Designing a minibinder against LSm6

The target was the U6 snRNA-associated Sm-like protein LSm6 from Pezizomycotina.

Target sequence: MSAEPESAPNGDSGDARDPSGFLSEIIGAPVTVKLNSGVVYKGELQSVDGYMNIALEDSKEFVDGKLRRNYGDAFIRGNNVMYISADAAQ

Starting binder sequence: SPEKRELIEELADELLEELEEEGLDVPREEVEDFIERVYDELAEEFPENVFQILRKFRGLLLPAFLAANQ

Here is the predicted structure of the unmutated complex.
């Protein structure tokens, strides 16, 4: 029902939050993002845009299950994403 | 559309399995209705990519479903 006028592919709609409900429910949640390369990022979901580009906060980069570095704020291109899942809040 | 329904049914199968593993017995219609709502909302905002978004983000459906029941 709410007007979502943002159709821009650069993720200009709603800025840090998407009012769609689904994405709103998971913004701020800890997530795991696995890339097609096999690299894994874990961080808090800050935003997702219409190209599935993902912004994470306090992200950590994992290679072969080992922490490689604290990445901090990360921007992940959607075409590199294999999947994203929620981490348990533990 | 037939592509929309097939995706909803596929995702519902998976979400029902996840809910069962959590010890929750949720009617299939409730799960399908939730997924269709997500699909429709994403399709309005991201019409070119809704299929890809749901397929890659399917691991977020369980927490979103649980949060929506609050």
């Amino acid at each position: 029902m709410s007007a979502e006028p943002e159709s821009a592919p650069n993720g200009d709609s709603g800025d840090a939050r998407d009012p769609s409900g689904f994405l709103s429910e998971i913004i701020g949640a800890p997530v795991t993002v696995k890339l097609n390369s096999g690299v894994v990022y874990k961080g808090e979901l800050q935003s997702v845009d219409g190209y599935m580009n993902i912004a994470l906060e306090d992200s950590k980069e994992f290679v072969d299950g080992k922490l490689r570095r604290n990445y901090g704020d990360a921007f992940i291109r959607g075409n590199n994403v294999m999947y994203i899942s929620a981490d348990a809040a533990q | 559309s037939p592509e929309k329904r097939e995706l909803i049914e596929e995702l519902a199968d998976e979400l029902l399995e996840e809910l069962e593993e959590e010890g929750l017995d949720v009617p299939r219609e409730e799960v399908e209705d939730f997924i269709e709502r997500v699909y429709d909302e994403l399709a309005e905002e991201f019409p070119e990519n809704v299929f890809q978004i749901l397929r890659k983000f399917r691991g977020l459906l369980l927490p979103a479903f649980l949060a929506a029941n609050q």

All structures and outcomes here were predicted by computer, and none was measured in the laboratory.

1. The first mutant carried F57K, in the binder's third helix, where phenylalanine had rested against target residues F22, V48, M52 and I84. The swap was predicted to impair binding and was dropped. No reliable placement on the target emerged for this mutant. The likely difficulty was that lysine brought a charge into a hydrophobic patch, where little could compensate for stripping away its water.

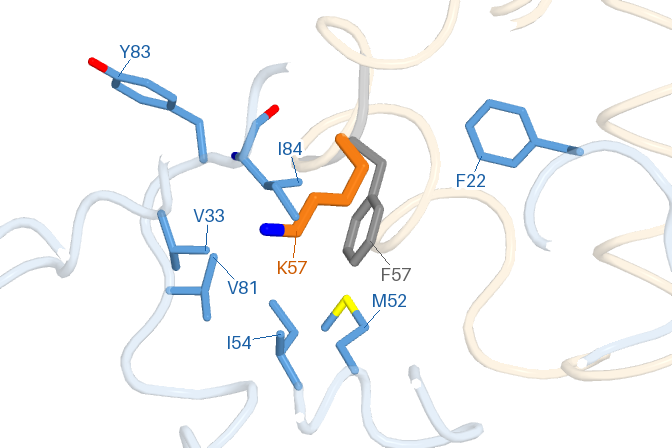
F57K is shown laid onto the parent's pose, with the old side chain gray, the new one orange and target residues, including F22, M52 and I84, blue. These views use one predicted model apiece and draw its polar contacts as dashes; the text counts only contacts that most of the models share.

2. F57L put leucine in place of the same phenylalanine, facing the same patch. The calculation favored this mutant, and it became the parent sequence. L57 kept target F22, M52 and I84 but no longer reached V48. Nearby, binder I53 picked up target G50, while binder Q52 left target M52. Leucine probably preserved the hydrophobic character while letting the helix settle more comfortably.

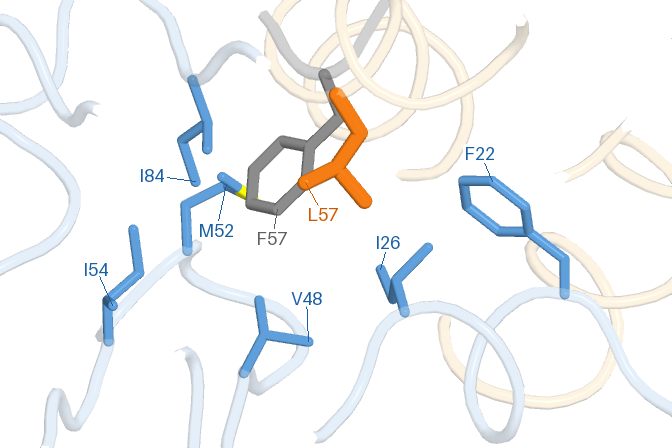
F57L is shown among target residues F22, V48, M52 and I84.

3. L60V and A67H came together in the third helix. L60 had nestled among target F22, I26, V31, I84, S85 and A86, and A67 had touched target E25. The pair was predicted to bind worse and was discarded. Valine fell short of I26 and V31, and histidine found no lasting partner. Binder G59 gained a backbone hydrogen bond with target I84, but binder E41 lost its bond to the target L23 backbone. An underfilled pocket was a plausible cause, though neither swap was tested alone.

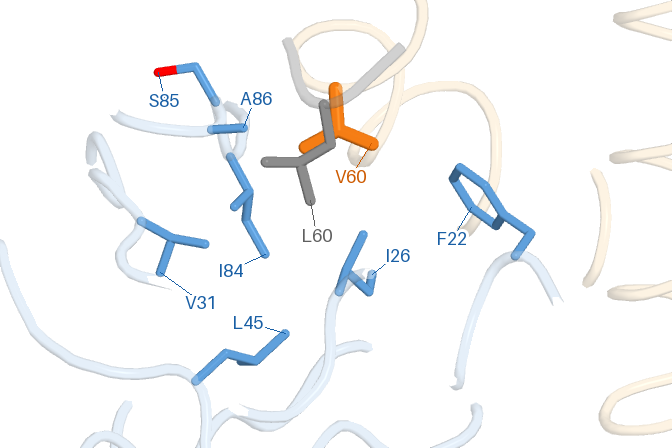
L60V is shown with target F22, I26, V31 and I84 to A86.

4. E41I changed a second-helix glutamate that had lain against target G21 and F22 and hydrogen-bonded to the backbone of F22 and L23. It was disfavored by the calculation, so E41 stayed. Isoleucine touched target P19, S20 and L23. Binder R37 also reached target P19, and binder A68 and N69 reached target R17, while binder F46 lost target L23. These new contacts apparently could not repay the loss of hydrogen bonds that a hydrocarbon side chain cannot make.

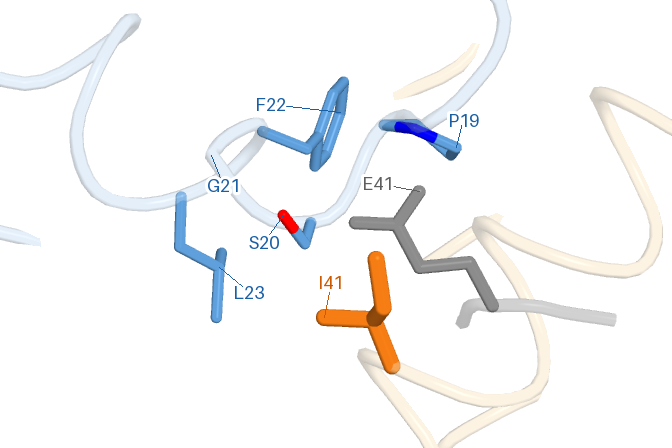
E41I is shown beside the target stretch from P19 to L23.

5. L61F enlarged a third-helix leucine whose only target partner was F22. Predicted binding was essentially unchanged, and the parent sequence was kept. The new ring also lay against F22, while contacts lapsed between binder L42 and target F22 and between binder K56 and target V81. The position seemed to accept a larger hydrophobic group without profiting from it.

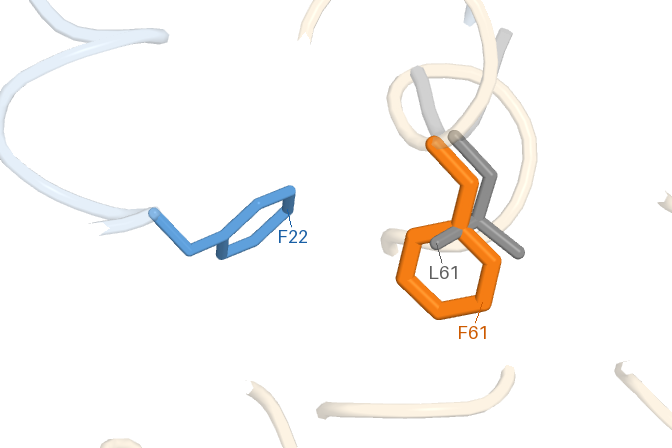
L61F is shown next to target F22.

6. E41D kept the charge but shortened the side chain that bonded to the backbone of target F22 and L23. This mutant was predicted to bind worse and was set aside. Aspartate only grazed target G21 and F22, and the hydrogen bonds to F22 and L23 disappeared, although binder G59 gained a backbone bond with target I84. Taken with E41I, this suggested that the site needed both a hydrogen-bond acceptor and the reach to deliver it.

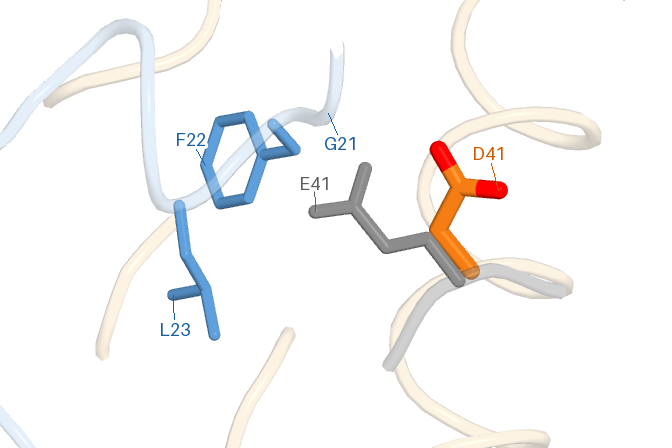
E41D is shown with target G21, F22 and L23.

7. N49L altered the loop between the binder's second and third helices, where asparagine had hydrogen-bonded to the backbone of target G50. The calculation strongly disfavored it, and it was not kept. The mutant could not be positioned with confidence, leaving no contacts to interpret. A polar side chain may simply have suited this stretch of target backbone better than a greasy one.

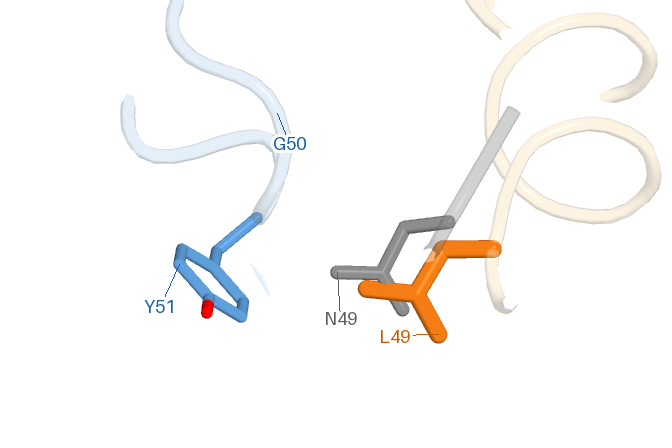
N49L is shown near target G50 and Y51.

8. The next mutant combined F46H in that loop with K56N in the third helix. F46 had covered target L23, D49 and G50. K56 had leaned on target M52 and V81, hydrogen-bonded to the backbone of G78 and V81, and paired its own backbone with that of I84. Together the swaps were predicted to impair binding severely, and both were dropped. No trustworthy complex was obtained. Histidine's greater polarity or asparagine's shorter reach could have been responsible, but their effects could not be separated.

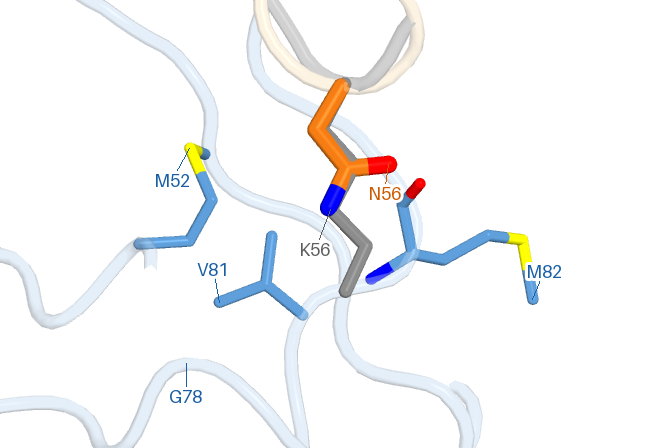
K56N is shown with target M52, G78, V81 and M82.

9. D25E lengthened an acidic binder loop residue that had no persistent contact with the target. The calculation was indifferent to it, and the parent sequence stood. Glutamate found no partner either, as might be expected of a conservative swap away from the interface.

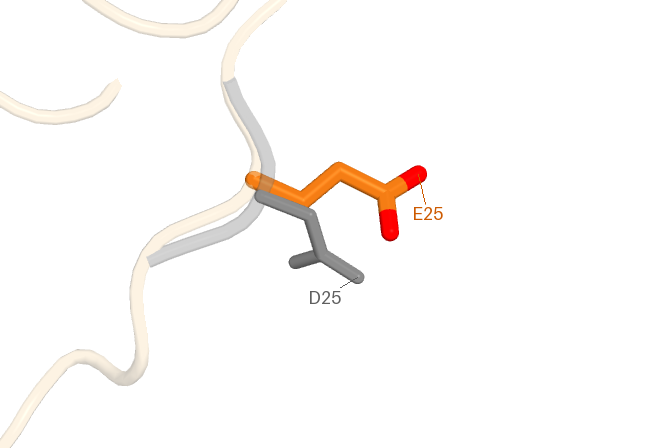
D25E is shown with no target residue close enough to draw.

10. L60F placed an aromatic ring where the binder's leucine had fitted among target F22, I26, V31 and I84 to A86. The mutant was predicted to bind far worse, so leucine remained. Phenylalanine touched the same residues, and the only loss was the bond from binder E41 to the target L23 backbone. The contacts alone hardly explained so large an effect, but the rigid ring may have overfilled the pocket and nudged the binder out of position.

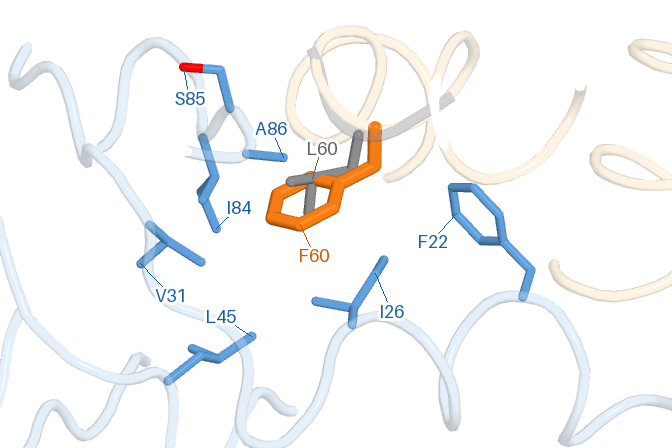
L60F is shown among target F22, I26, V31, L45 and I84.

11. A64L added bulk to a third-helix alanine that sat against target F22. The swap was predicted to impair binding and was left behind. Leucine reached target I26 as well as F22, but binder L60 lost F22, and binder E41 lost both target G21 and its bond to the L23 backbone. The larger side chain probably acted as a wedge, gaining its own contact at the expense of others.

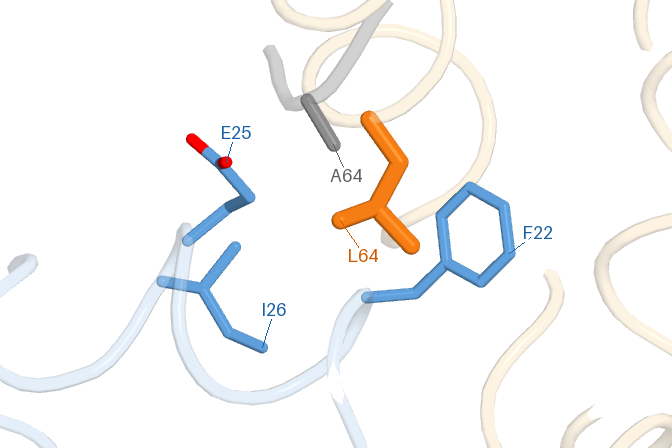
A64L is shown facing target F22, E25 and I26.

12. I53M exchanged a branched side chain early in the third helix, in contact with target G50 and M52, for a longer, flexible one. It was predicted to improve binding and joined F57L in the parent sequence. Methionine held both partners and extended to target D49, suggesting that it followed this surface more closely. Binder N49 now rested against target G50 without its hydrogen bond, so that bond appeared to be dispensable here.

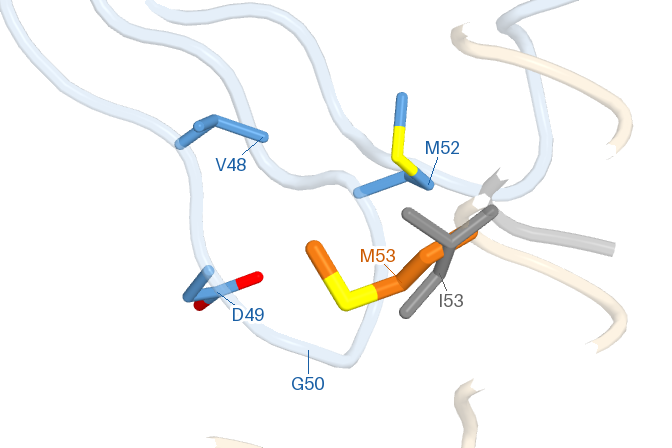
I53M is shown with target V48, D49, G50 and M52.

13. E45K and N49Q were made together. E45, in the second helix, had only brushed target L23, while N49 lay against target G50. Favored by the calculation, the double mutant became the parent sequence. K45 made fuller contact with L23, perhaps through the hydrocarbon stem of lysine, and Q49 stayed on G50 while remaining polar, unlike the earlier leucine. Either swap, or both, could have supplied the gain.

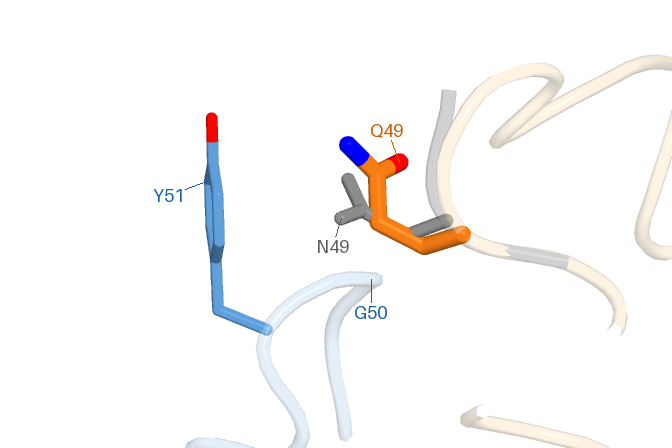
N49Q is shown beside target G50 and Y51.

14. F46Y added a hydroxyl to the binder's loop phenylalanine, which by then touched target D49 and G50. The mutant was predicted to bind about equally well and was not adopted. Tyrosine kept the same partners and formed no new hydrogen bond with the target, so the shared ring presumably did the work.

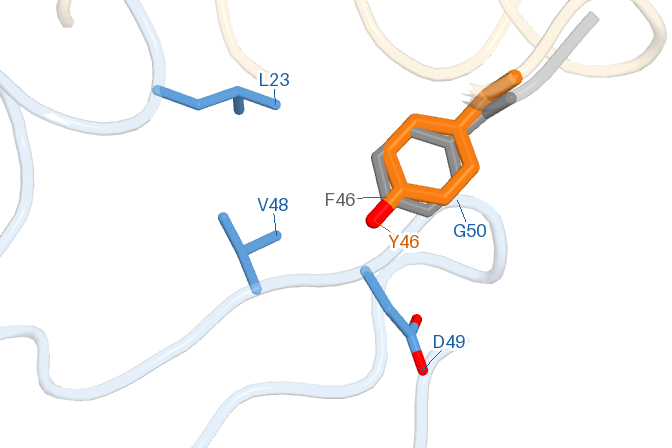
F46Y is shown with target L23, V48, D49 and G50.

15. L42W and E44N both fell in the second helix, where L42 had touched target L23 and E44 had no regular partner. The calculation disfavored the pair by a wide margin, and neither was retained. Tryptophan contacted target S20, F22 and L23 and hydrogen-bonded to S20, while N44 stayed unengaged. However, binder F46, Q49 and L57 lost target D49, G50 and F22, respectively. The bulky ring may have pried the surfaces apart, although a contribution from E44N could not be excluded.

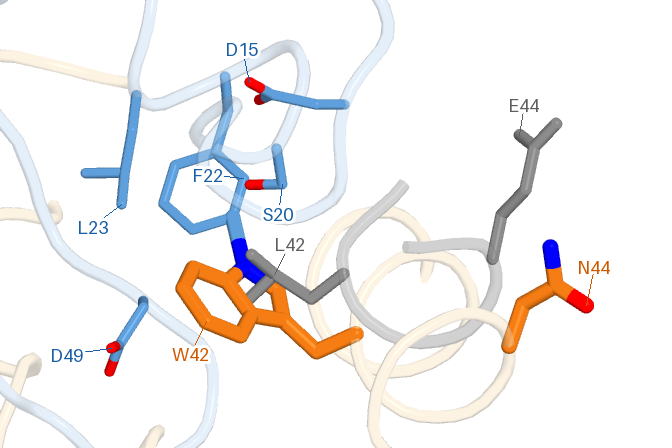
L42W and E44N are shown with target S20, F22, L23 and D49.

16. E22R, in the first helix, accompanied G59I, in the third. Binder E22 had made no stable target contact, whereas G59 had shared a backbone hydrogen bond with target A86. This mutant was predicted to bind much worse and was discarded. R22 remained free of the target. I59 pressed against target Y83 and S85 but lacked the bond to A86, and binder A67 lost target E25. Having no side chain, glycine may have allowed a close approach to the target strand, though G59I was not tested separately.

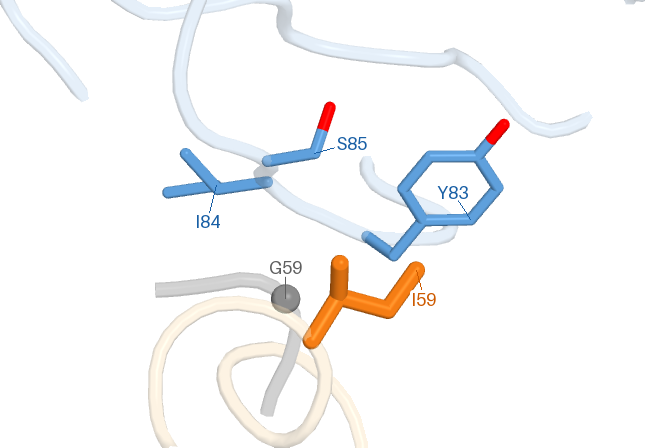
G59I is shown against target Y83, I84 and S85.

17. M53I restored the original isoleucine where the binder's methionine had spanned target D49, G50 and M52. The reversal was predicted to impair binding greatly, so methionine stayed. Isoleucine retained G50 and M52 but lost D49. This mirrored the earlier swap and supported the inference that methionine's reach mattered, now with K45 and Q49 also present in the binder.

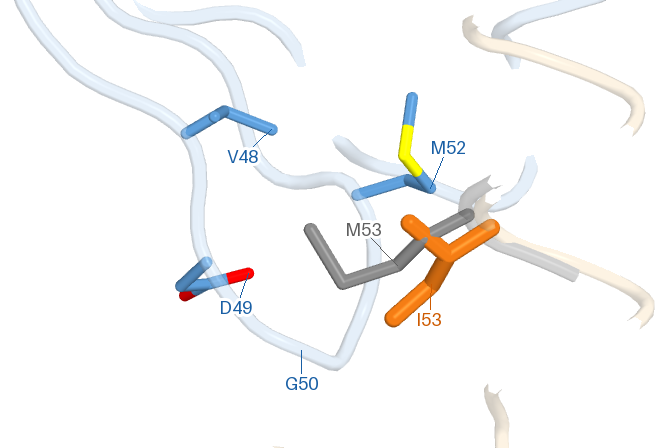
M53I is shown beside target V48, D49, G50 and M52.

The best design was mutant 13, carrying E45K, N49Q, I53M and F57L. It was predicted to bind far better than the starting sequence, and its interface was modelled with confidence.

Final binder sequence: SPEKRELIEELADELLEELEEEGLDVPREEVEDFIERVYDELAEKFPEQVFQMLRKLRGLLLPAFLAANQ

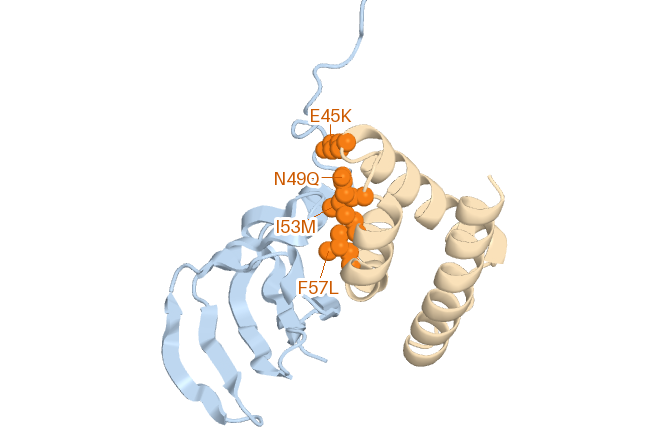
The whole final complex is shown with the target pale blue, the binder pale orange and the side chains that differ from the start as orange spheres.

Overall, the predictions favored covering the target's hydrophobic surface around F22, I26, M52 and I84 with nonpolar side chains of the right size. On the binder, that meant leucine at 57 and 60, a small alanine at 64, and methionine at 53 reaching toward target D49. Binder position 46 accepted phenylalanine or tyrosine, and 61 accepted leucine or phenylalanine.

Around that core, the favored designs engaged the target's backbone. Binder position 41 needed glutamate's length and polarity to bond to target F22 and L23, while binder K56 bonded to target V81 and I84, and binder G59 to target A86. Lysine at binder position 45 and glutamine at 49 were favored as a pair.

The predictions argued against a charge at binder position 57, a shorter or nonpolar residue at 41, leucine at 49, and extra bulk at 60 or 64. Double mutants gave less certain warnings against enlarging 42 or 59, shortening 56 or 60, and putting histidine at 46. Larger side chains often found new partners while displacing existing ones, and the calculation tended to prefer a fit that left the rest of the interface seated.